Mutations in a minibinder against a DUF2147 domain-containing protein

The target was a DUF2147 domain-containing protein from Myxococcia.

Target sequence: MSRRRSVLFALLAGWFILGGLPRAAYALDLPKTDATILGYWQRGEGEAIIQVRRQADGCHGIIVASERRPETVGIEVFRDLRFDEEAGSWHGRAYSIKRKREVPIDIEVPEADSLELTAHILIFKKRVKFKRIPDAQAAGLQLAER

Starting binder sequence: QNFSYEELPENLTDKELVEYSKDIFIDAKEIAGDNPEKKKKLKKLLREFLKKFEKTLSPEDFEEFKKFAKDFLQ

Here is the predicted structure of the unmutated complex.
Amino acid sequence: MSRRRSVLFALLAGWFILGGLPRAAYALDLPKTDATILGYWQRGEGEAIIQVRRQADGCHGIIVASERRPETVGIEVFRDLRFDEEAGSWHGRAYSIKRKREVPIDIEVPEADSLELTAHILIFKKRVKFKRIPDAQAAGLQLAER
Amino acid sequence: QNFSYEELPENLTDKELVEYSKDIFIDAKEIAGDNPEKKKKLKKLLREFLKKFEKTLSPEDFEEFKKFAKDFLQ
């Protein structure tokens, strides 16, 4: 049995972000950063549209539409996402439908319309980028998929 | 990057753990591509998994993983 129990230590090391809040000019919107992940995200044309929603004390992502693989609608592909205020990012797991297993992930939203997912594959990292789909466009796609 | 996410899922049977490990090593090999340093690091990690699994898996499931590892290391 060789479980690594220290993976969570990296999640706690981001305290310098608190020291990076310079002045009251921006203070009125403090903690809104945990909301930037919410909404609809897509890797590329015709691929799954994933909706990130609040769930209990975190977030999760569910496929809500997919032109290429409509049978995957309803699958939870981002799991147990927890916001790390010090790092300004989310940590959790991604479920691979192809391999039927989860891998640890980190998610950043560096711009309002850009999501970067880093999957941890043993000692390597794989980065996947998503673009935001506007809510009005995503609502139309969900209706068409029903 | 100061941490490696080598943690294996919990609550898997020995057979499930072997299948998971084979699949994730295949994915990691694709990421390593032709990079000799990444290949070397991945092979070293596989040998560490062999040592751990010899002590923790059933003999049947360890033999399956060992067979995979032999092909992988060639």
């Amino acid at each position: 049995m060789s479980r690594r129990r220290s993976v969570l230590f990296a999640l706690l090391a981001g305290w310098f972000i608190l020291g990076g809040l310079p002045r009251a000019a921006y203070a009125l919107d403090l903690p809104k950063t945990d909301a930037t992940i919410l909404g609809y995200w897509q890797r590329g044309e015709g691929e799954a549209i994933i909706q990130v929603r609040r769930q209990a004390d975190g977030c999760h992502g569910i496929i809500v539409a997919s032109e290429r693989r409509p049978e995957t609608v309803g699958i939870e592909v981002f799991r147990d996402l927890r916001f790390d205020e010090e790092a300004g990012s989310w940590h959790g797991r991604a479920y691979s439908i192809k391999r039927k297993r989860e891998v640890p992930i980190d998610i950043e939203v560096p711009e309002a319309d850009s999501l970067e997912l880093t999957a941890h594959i043993l000692i390597f990292k794989k980065r996947v980028k998503f673009k935001r789909i506007p809510d009005a466009q995503a609502a139309g796609l969900q209706l068409a998929e029903r | 990057q100061n941490f490696s996410y080598e943690e294996l899922p919990e609550n898997l049977t020995d057979k499930e753990l072997v299948e998971y490990s084979k699949d994730i090593f295949i994915d990691a090999k694709e990421i390593a591509g032709d990079n000799p340093e990444k290949k070397k690091k991945l092979k070293k990690l596989l040998r560490e998994f062999l040592k751990k699994f010899e002590k923790t898996l059933s003999p049947e499931d360890f033999e399956e993983f060992k067979k995979f590892a032999k092909d992988f290391l060639q």

All structures and effects on binding described here were predicted computationally, not measured.

1. One would expect the mutant with glutamine in place of Lys38 to bind the target more weakly than the starting design, which remained the current lead. Lys38, in the binder's second helix, had rested against the target's Phe124, and the mutant could not be placed reliably on the target. Lysine's long hydrocarbon stem and positive tip both suit an aromatic ring, and the shorter, neutral glutamine may have covered it less well.

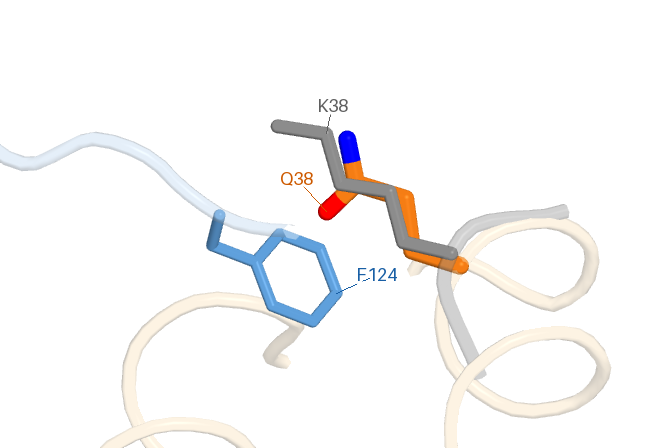
Glutamine in place of Lys38 beside target Phe124, with the old side chain gray, the new one orange and the target's residues blue. The close-ups each come from a single predicted structure, whose polar contacts are dashed; some don't hold up in repeat predictions, and the text doesn't count them.

2. Relative to the current lead, asparagine in place of Asp27 with valine in place of Ala28 made a far poorer predicted binder. In the binder's first helix, Asp27 had formed a salt bridge with target Arg99, while Ala28 lay against target Phe124. No dependable binding mode emerged for the mutant. Asparagine removes the charge and valine adds bulk at a close contact, so either could have been responsible.

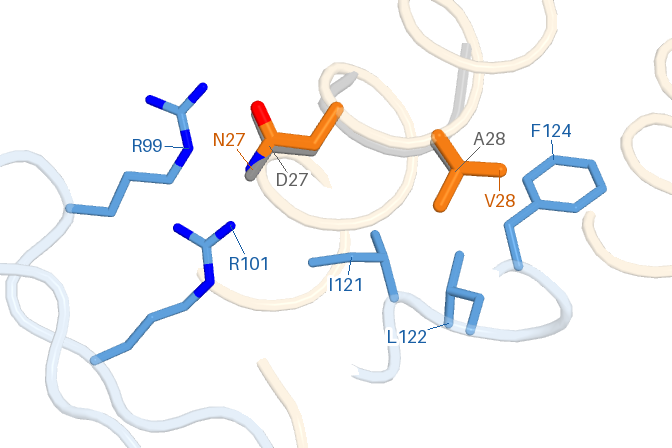
Asparagine in place of Asp27 and valine in place of Ala28, overlaid on the earlier pose, with target Arg99, Arg101, Ile121, Leu122 and Phe124.

3. With methionine in place of Ile31, the binder was predicted to hold the target more loosely than the current lead did. Ile31, in the first helix, had nestled against the target's Ile121 and Phe124, whereas the mutant's position was uncertain. Both side chains are hydrophobic, which suggests that isoleucine's compact, branched shape fitted here better than a flexible chain.

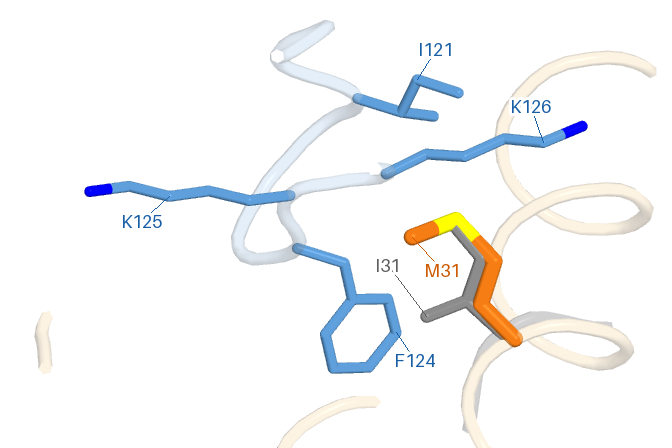
Methionine in place of Ile31, with target Ile121, Phe124, Lys125 and Lys126.

4. Against the current lead, isoleucine in place of Phe3 likely lost on predicted binding. Phe3 sat in the binder's N-terminal loop and had no persistent partner on the target in that design. The mutant gave no trustworthy complex, and the contacts did not explain the loss.

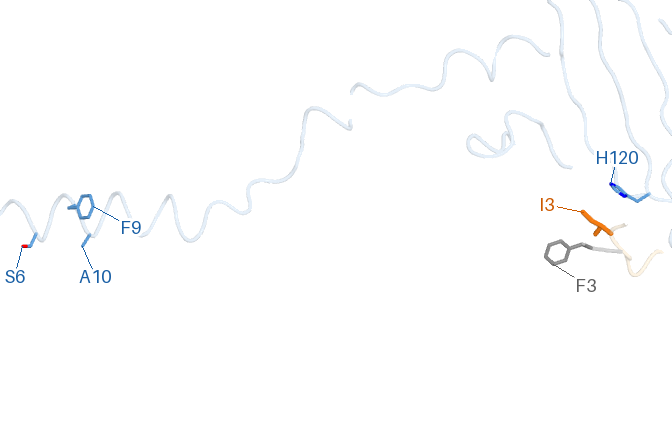
Isoleucine in place of Phe3, with target Ser6, Phe9, Ala10 and His120.

5. One would expect the mutant with threonine in place of Ile24 to bind far more weakly than the current lead. From the first helix, Ile24 had pressed against the target's Ile121 and Leu122, and with threonine the docking became unreliable. Threonine keeps the branching but is smaller and carries a hydroxyl, probably a poor match for such greasy neighbours.

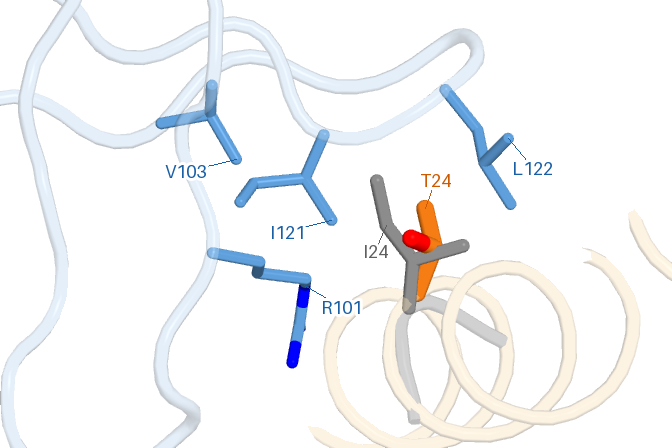
Threonine in place of Ile24, overlaid on the earlier pose, with target Arg101, Val103, Ile121 and Leu122.

6. Relative to the current lead, serine in place of Tyr5 with glutamine in place of Pro9 made a much poorer binder in the prediction. Both lay in the N-terminal loop, where Tyr5 had leaned on target Pro104 and His120 and Pro9 had no regular contact. The mutant's placement was unresolved. Losing the aromatic ring may have cost contact surface, and losing proline may have loosened the loop, but the effects could not be separated.

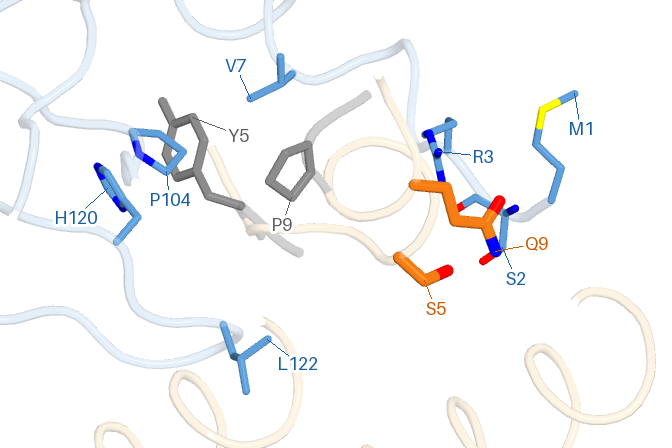
Serine in place of Tyr5 and glutamine in place of Pro9, overlaid on the earlier pose, with target Met1, Ser2, Arg3, Val7, Pro104, His120 and Leu122.

7. With tyrosine in place of Lys52, the modelled binder held on far more loosely than the current lead. Lys52, in the second helix, had not engaged the target consistently, yet the mutant had no well-defined binding mode. The contacts offered no explanation for so large an effect.

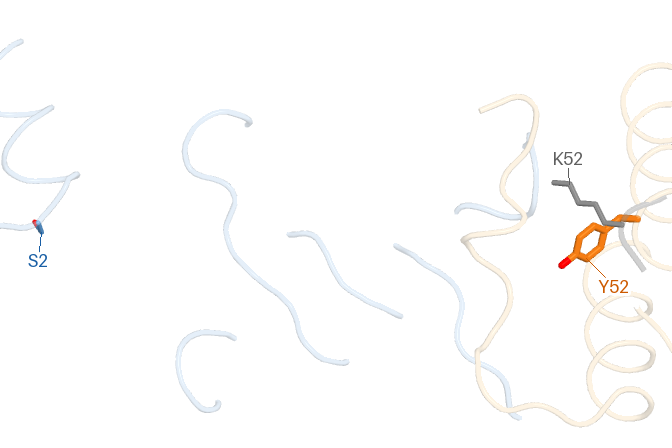
Tyrosine in place of Lys52, with target Ser2.

8. Against the current lead, asparagine in place of Ala28 likely lost heavily on predicted binding. The alanine's methyl group had sat against target Phe124, and no convincing complex was found without it. Together with the earlier valine-containing mutant, this suggested little room at this first-helix position, although asparagine's polarity and weak helix preference could also have mattered.

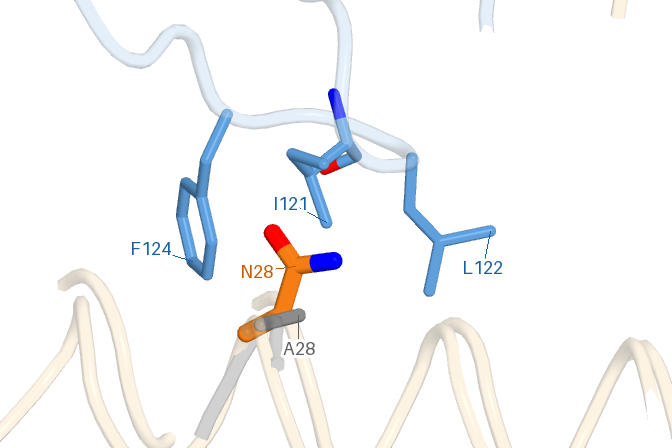
Asparagine in place of Ala28, overlaid on the earlier pose, with target Ile121, Leu122 and Phe124.

9. One would expect the mutant with asparagine in place of Tyr5 to bind more weakly than the current lead. The loop's contact with target Pro104 and His120 gave way to an uncertain arrangement. This time Tyr5 changed alone, supporting the idea that, in this design, a small polar residue could not stand in for its broad ring.

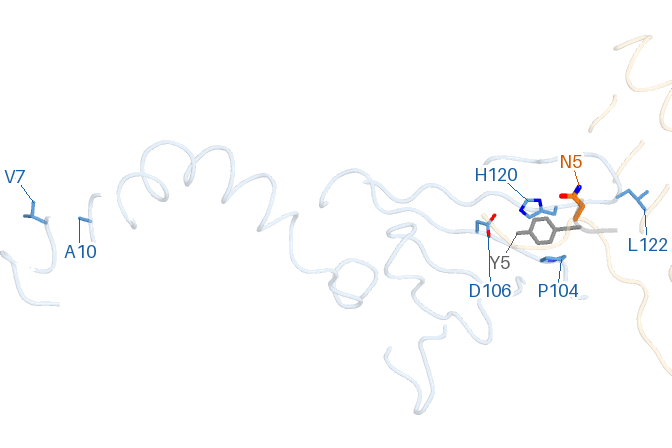
Asparagine in place of Tyr5, with target Val7, Ala10, Pro104, Asp106, His120 and Leu122.

10. Relative to the current lead, glutamines in place of both Leu8 and Leu42 made a far poorer predicted binder. Leu42, in the second helix, had helped enclose target Phe124, while Leu8 in the loop made no lasting contact. The mutant could not be docked with confidence. A polar amide beside the phenyl ring is a plausible cause, but either leucine might also have supported the binder's own fold.

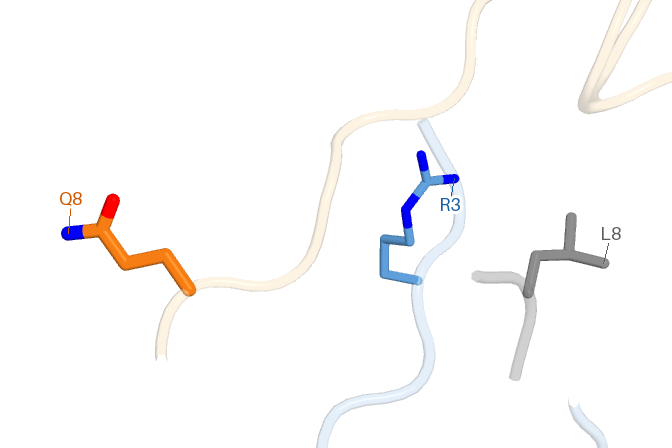
Glutamine in place of Leu8, overlaid on the earlier pose, with target Arg3.

11. With threonine in place of Ser4, the binder was predicted to hold on about as tightly as the current lead, and the mutation was not kept. Neither loop residue touched the target consistently, and the two are chemically similar. The binder shifted, bringing its Ala28 against target Leu122, with no evident net benefit.

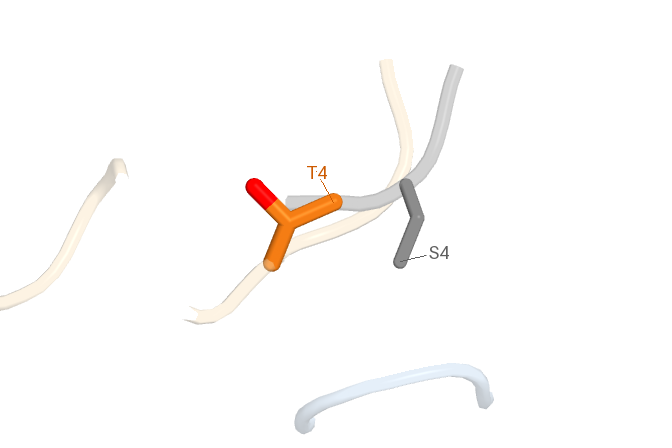
Threonine in place of Ser4, with the old binder overlaid on the new pose.

12. Against the current lead, phenylalanine in place of Ile24 with alanine in place of Phe49 likely lost by a wide margin on computed binding. Ile24 had contacted target Ile121 and Leu122, and Phe49, in the second helix, had only grazed that leucine. The mutant found no reliable seat. A rigid ring at position 24 may have crowded the interface, or removing one at position 49 may have left a cavity in the binder.

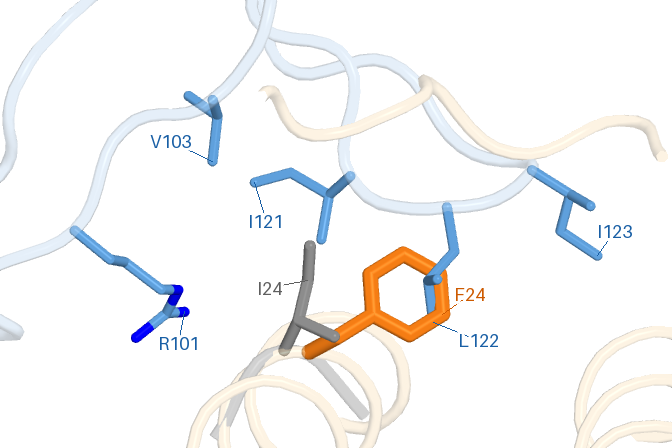
Phenylalanine in place of Ile24, overlaid on the earlier pose, with target Arg101, Val103, Ile121, Leu122 and Ile123.

13. One would expect the mutant with asparagine in place of Asp23 and isoleucine in place of Lys38 to bind much more weakly than the current lead. Asp23, in the first helix, had formed a salt bridge with target Arg101, and Lys38 had flanked target Phe124. The new contacts could not be established. Glutamine at position 38 had already fared poorly, so losing the lysine may have contributed, but the asparagine's share was unknown.

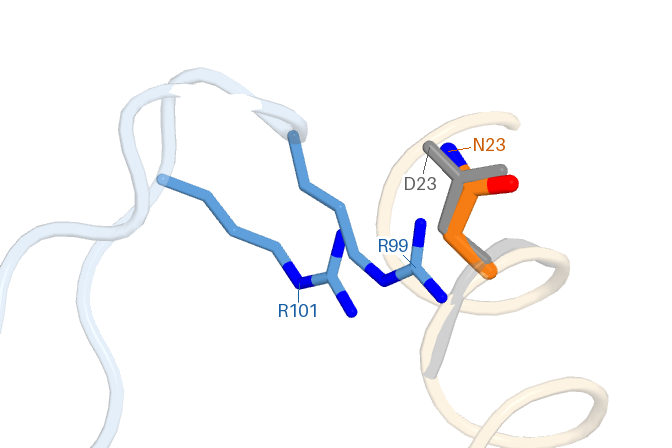
Asparagine in place of Asp23, overlaid on the earlier pose, with target Arg99 and Arg101.

14. Relative to the current lead, glutamine in place of Glu7 made a better predicted binder, and this mutant became the lead. The glutamate, in the N-terminal loop, had no stable contact, whereas the glutamine settled against target Pro104. The two are nearly the same size, so the gain probably came from removing the charge: a neutral amide sheds water more readily than a carboxylate to lie against a nonpolar ring.

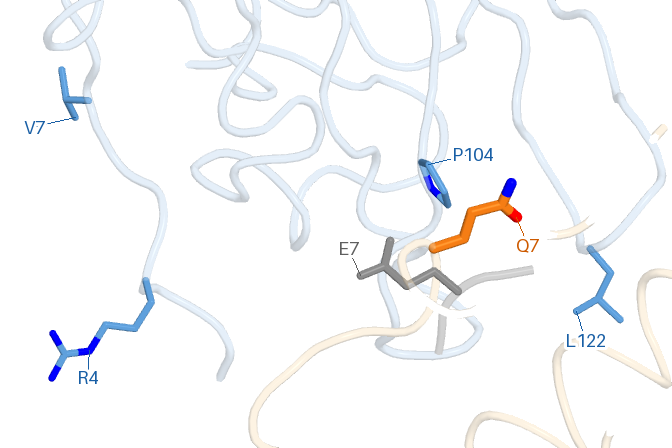
Glutamine in place of Glu7, with target Arg4, Val7, Pro104 and Leu122.

15. With serine in place of Asp23 and lysine in place of Pro59, the modelled binder held on more tightly than the current lead, and both mutations were carried forward alongside Gln7. Asp23 had lain against target Arg101 in a salt bridge, and Ser23 hydrogen-bonded to the same arginine, so a charge here appeared dispensable. Position 59, in the third helix, had no sustained target contact before or after. Replacing its proline could have acted through the fold, so neither mutation could take the credit alone.

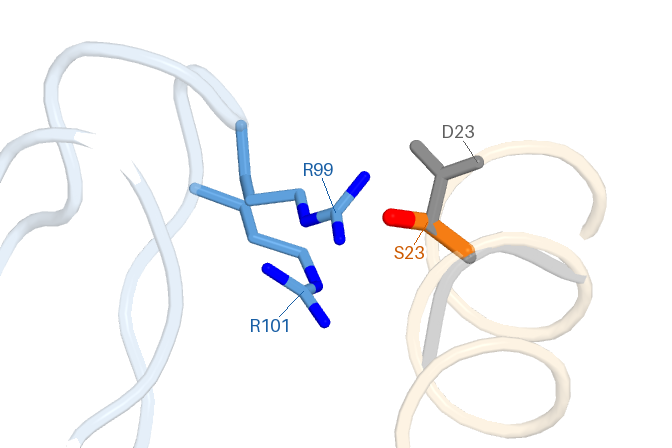
Serine in place of Asp23, with the old binder overlaid on the new pose, beside target Arg99 and Arg101.

16. Against the current lead, methionines in place of both Phe25 and Leu45 likely lost badly on predicted binding. Met25, in the first helix, still touched target Leu122, and Met45, in the second, still touched target Leu122 and Ile123. The binder's Tyr5 even gained contact with target His120 and Asp106, hydrogen-bonding to the latter. The contacts alone therefore did not explain the loss. Perhaps one or both flexible methionines fitted less snugly, or cost more to hold still, than the residues they replaced.

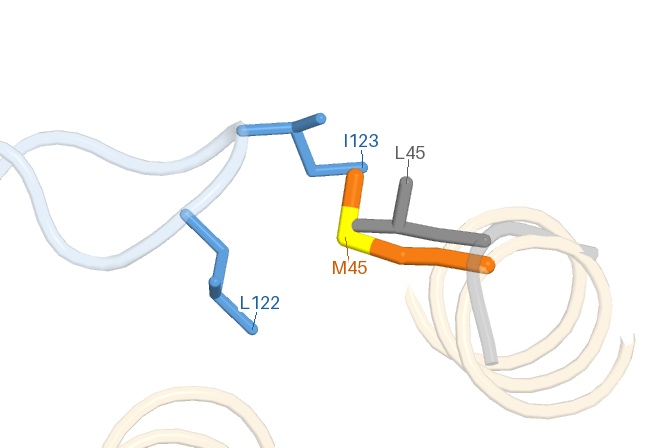
Methionine in place of Leu45, with target Leu122 and Ile123.

17. One would expect the mutant with leucine in place of Ile24 to bind more tightly than the current lead, and it took over as the lead. Isoleucine had touched target Ile121 and Leu122, while leucine kept only Leu122. Elsewhere, however, the binder's Asp27 now met target Ile121 and its Phe49 closed onto target Leu122. Moving the branch one carbon outward may have let the surfaces fit together better while preserving hydrophobic bulk, and leucine also favors a helix more than isoleucine does.

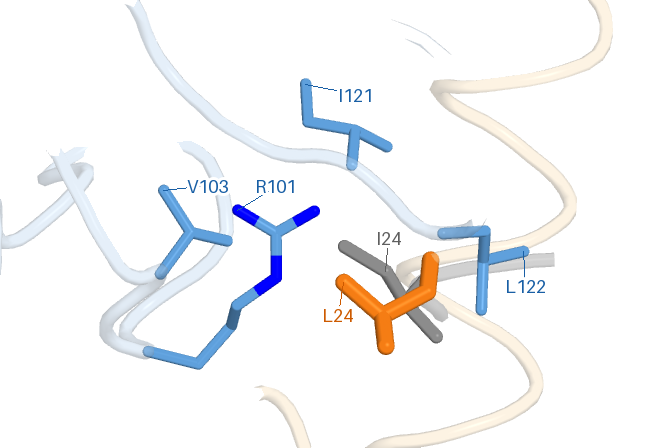
Leucine in place of Ile24, with target Arg101, Val103, Ile121 and Leu122.

18. Relative to the current lead, arginine in place of Glu30 made a far poorer predicted binder. Glu30, in the first helix, had only brushed target Arg99, yet the mutant lacked any secure placement. Charges act beyond direct contact, so the reversal may have turned attraction to this basic patch into repulsion.

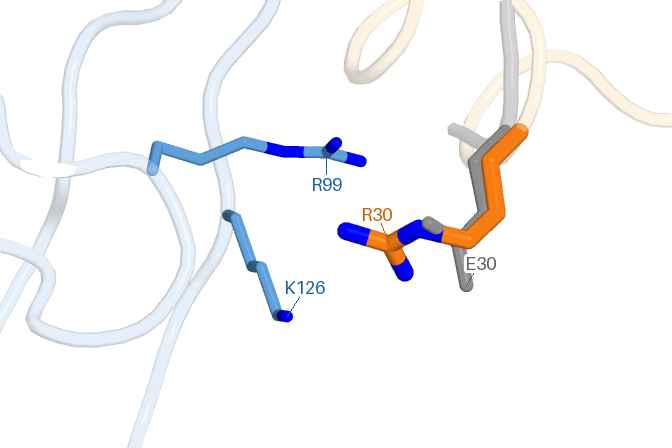
Arginine in place of Glu30, overlaid on the earlier pose, with target Arg99 and Lys126.

19. With glutamine in place of Leu17, the binder was expected to hold on about as tightly as the current lead, which stayed unchanged. Neither residue at this first-helix position made persistent contact with the target, which presumably explains why a polar replacement was tolerated.

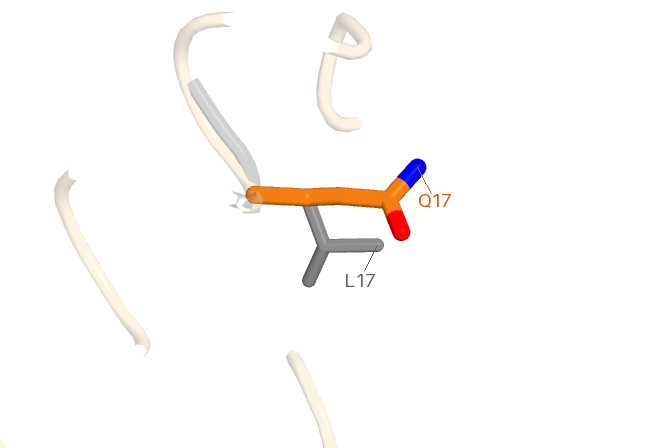
Glutamine in place of Leu17 in the binder.

The best design overall was mutant 17, carrying glutamine in place of Glu7, serine in place of Asp23, leucine in place of Ile24 and lysine in place of Pro59. It was predicted to bind far better than the starting design, and its interface was modelled with confidence.

Final binder sequence: QNFSYEQLPENLTDKELVEYSKSLFIDAKEIAGDNPEKKKKLKKLLREFLKKFEKTLSKEDFEEFKKFAKDFLQ

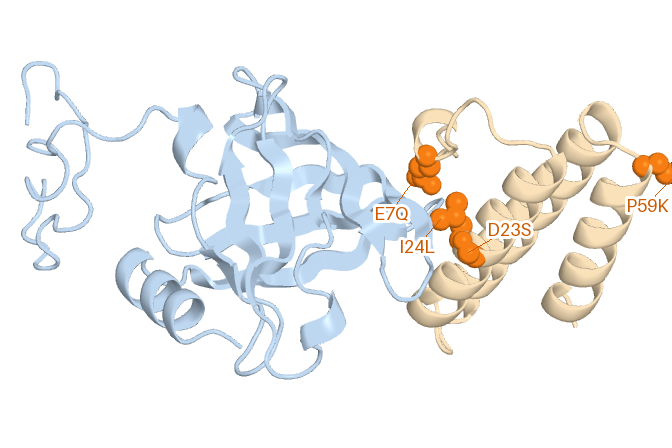
The whole final complex, with the target pale blue, the binder pale orange and the side chains that differ from the start as orange spheres.

Taken together, the predictions favored a closely fitted hydrophobic surface around the target's Ile121, Leu122, Ile123 and Phe124. In the final design, the binder's Phe3, Leu24, Phe25, Leu45 and Phe49 gathered around target Leu122, while its Ala28, Ile31, Ala32, Lys38 and Leu42 surrounded target Phe124. Shape seemed to matter as much as hydrophobicity: among the residues tried, the preferred ones were leucine at 24, a small alanine at 28, a branched isoleucine at 31 and a long lysine at 38.

Beside that patch, the predictions favored acidic or hydrogen-bonding partners for the target's Arg99 and Arg101. The binder's Asp27 formed salt bridges with both, Ser23 hydrogen-bonded to target Arg101, and Tyr20 lay along that arginine while hydrogen-bonding to the backbone of target Glu102. Against target Pro104, neutral glutamine at binder position 7 was preferred to glutamate.

The predictions argued against small polar residues at binder positions 5, 24 and 28, methionine at 31 or at 25 and 45 together, and arginine at 30 near the target's positive charge. They also counselled care with residues that seemed idle, since replacing the binder's Phe3 or Lys52 weakened predicted binding even though neither had a persistent target contact at the time.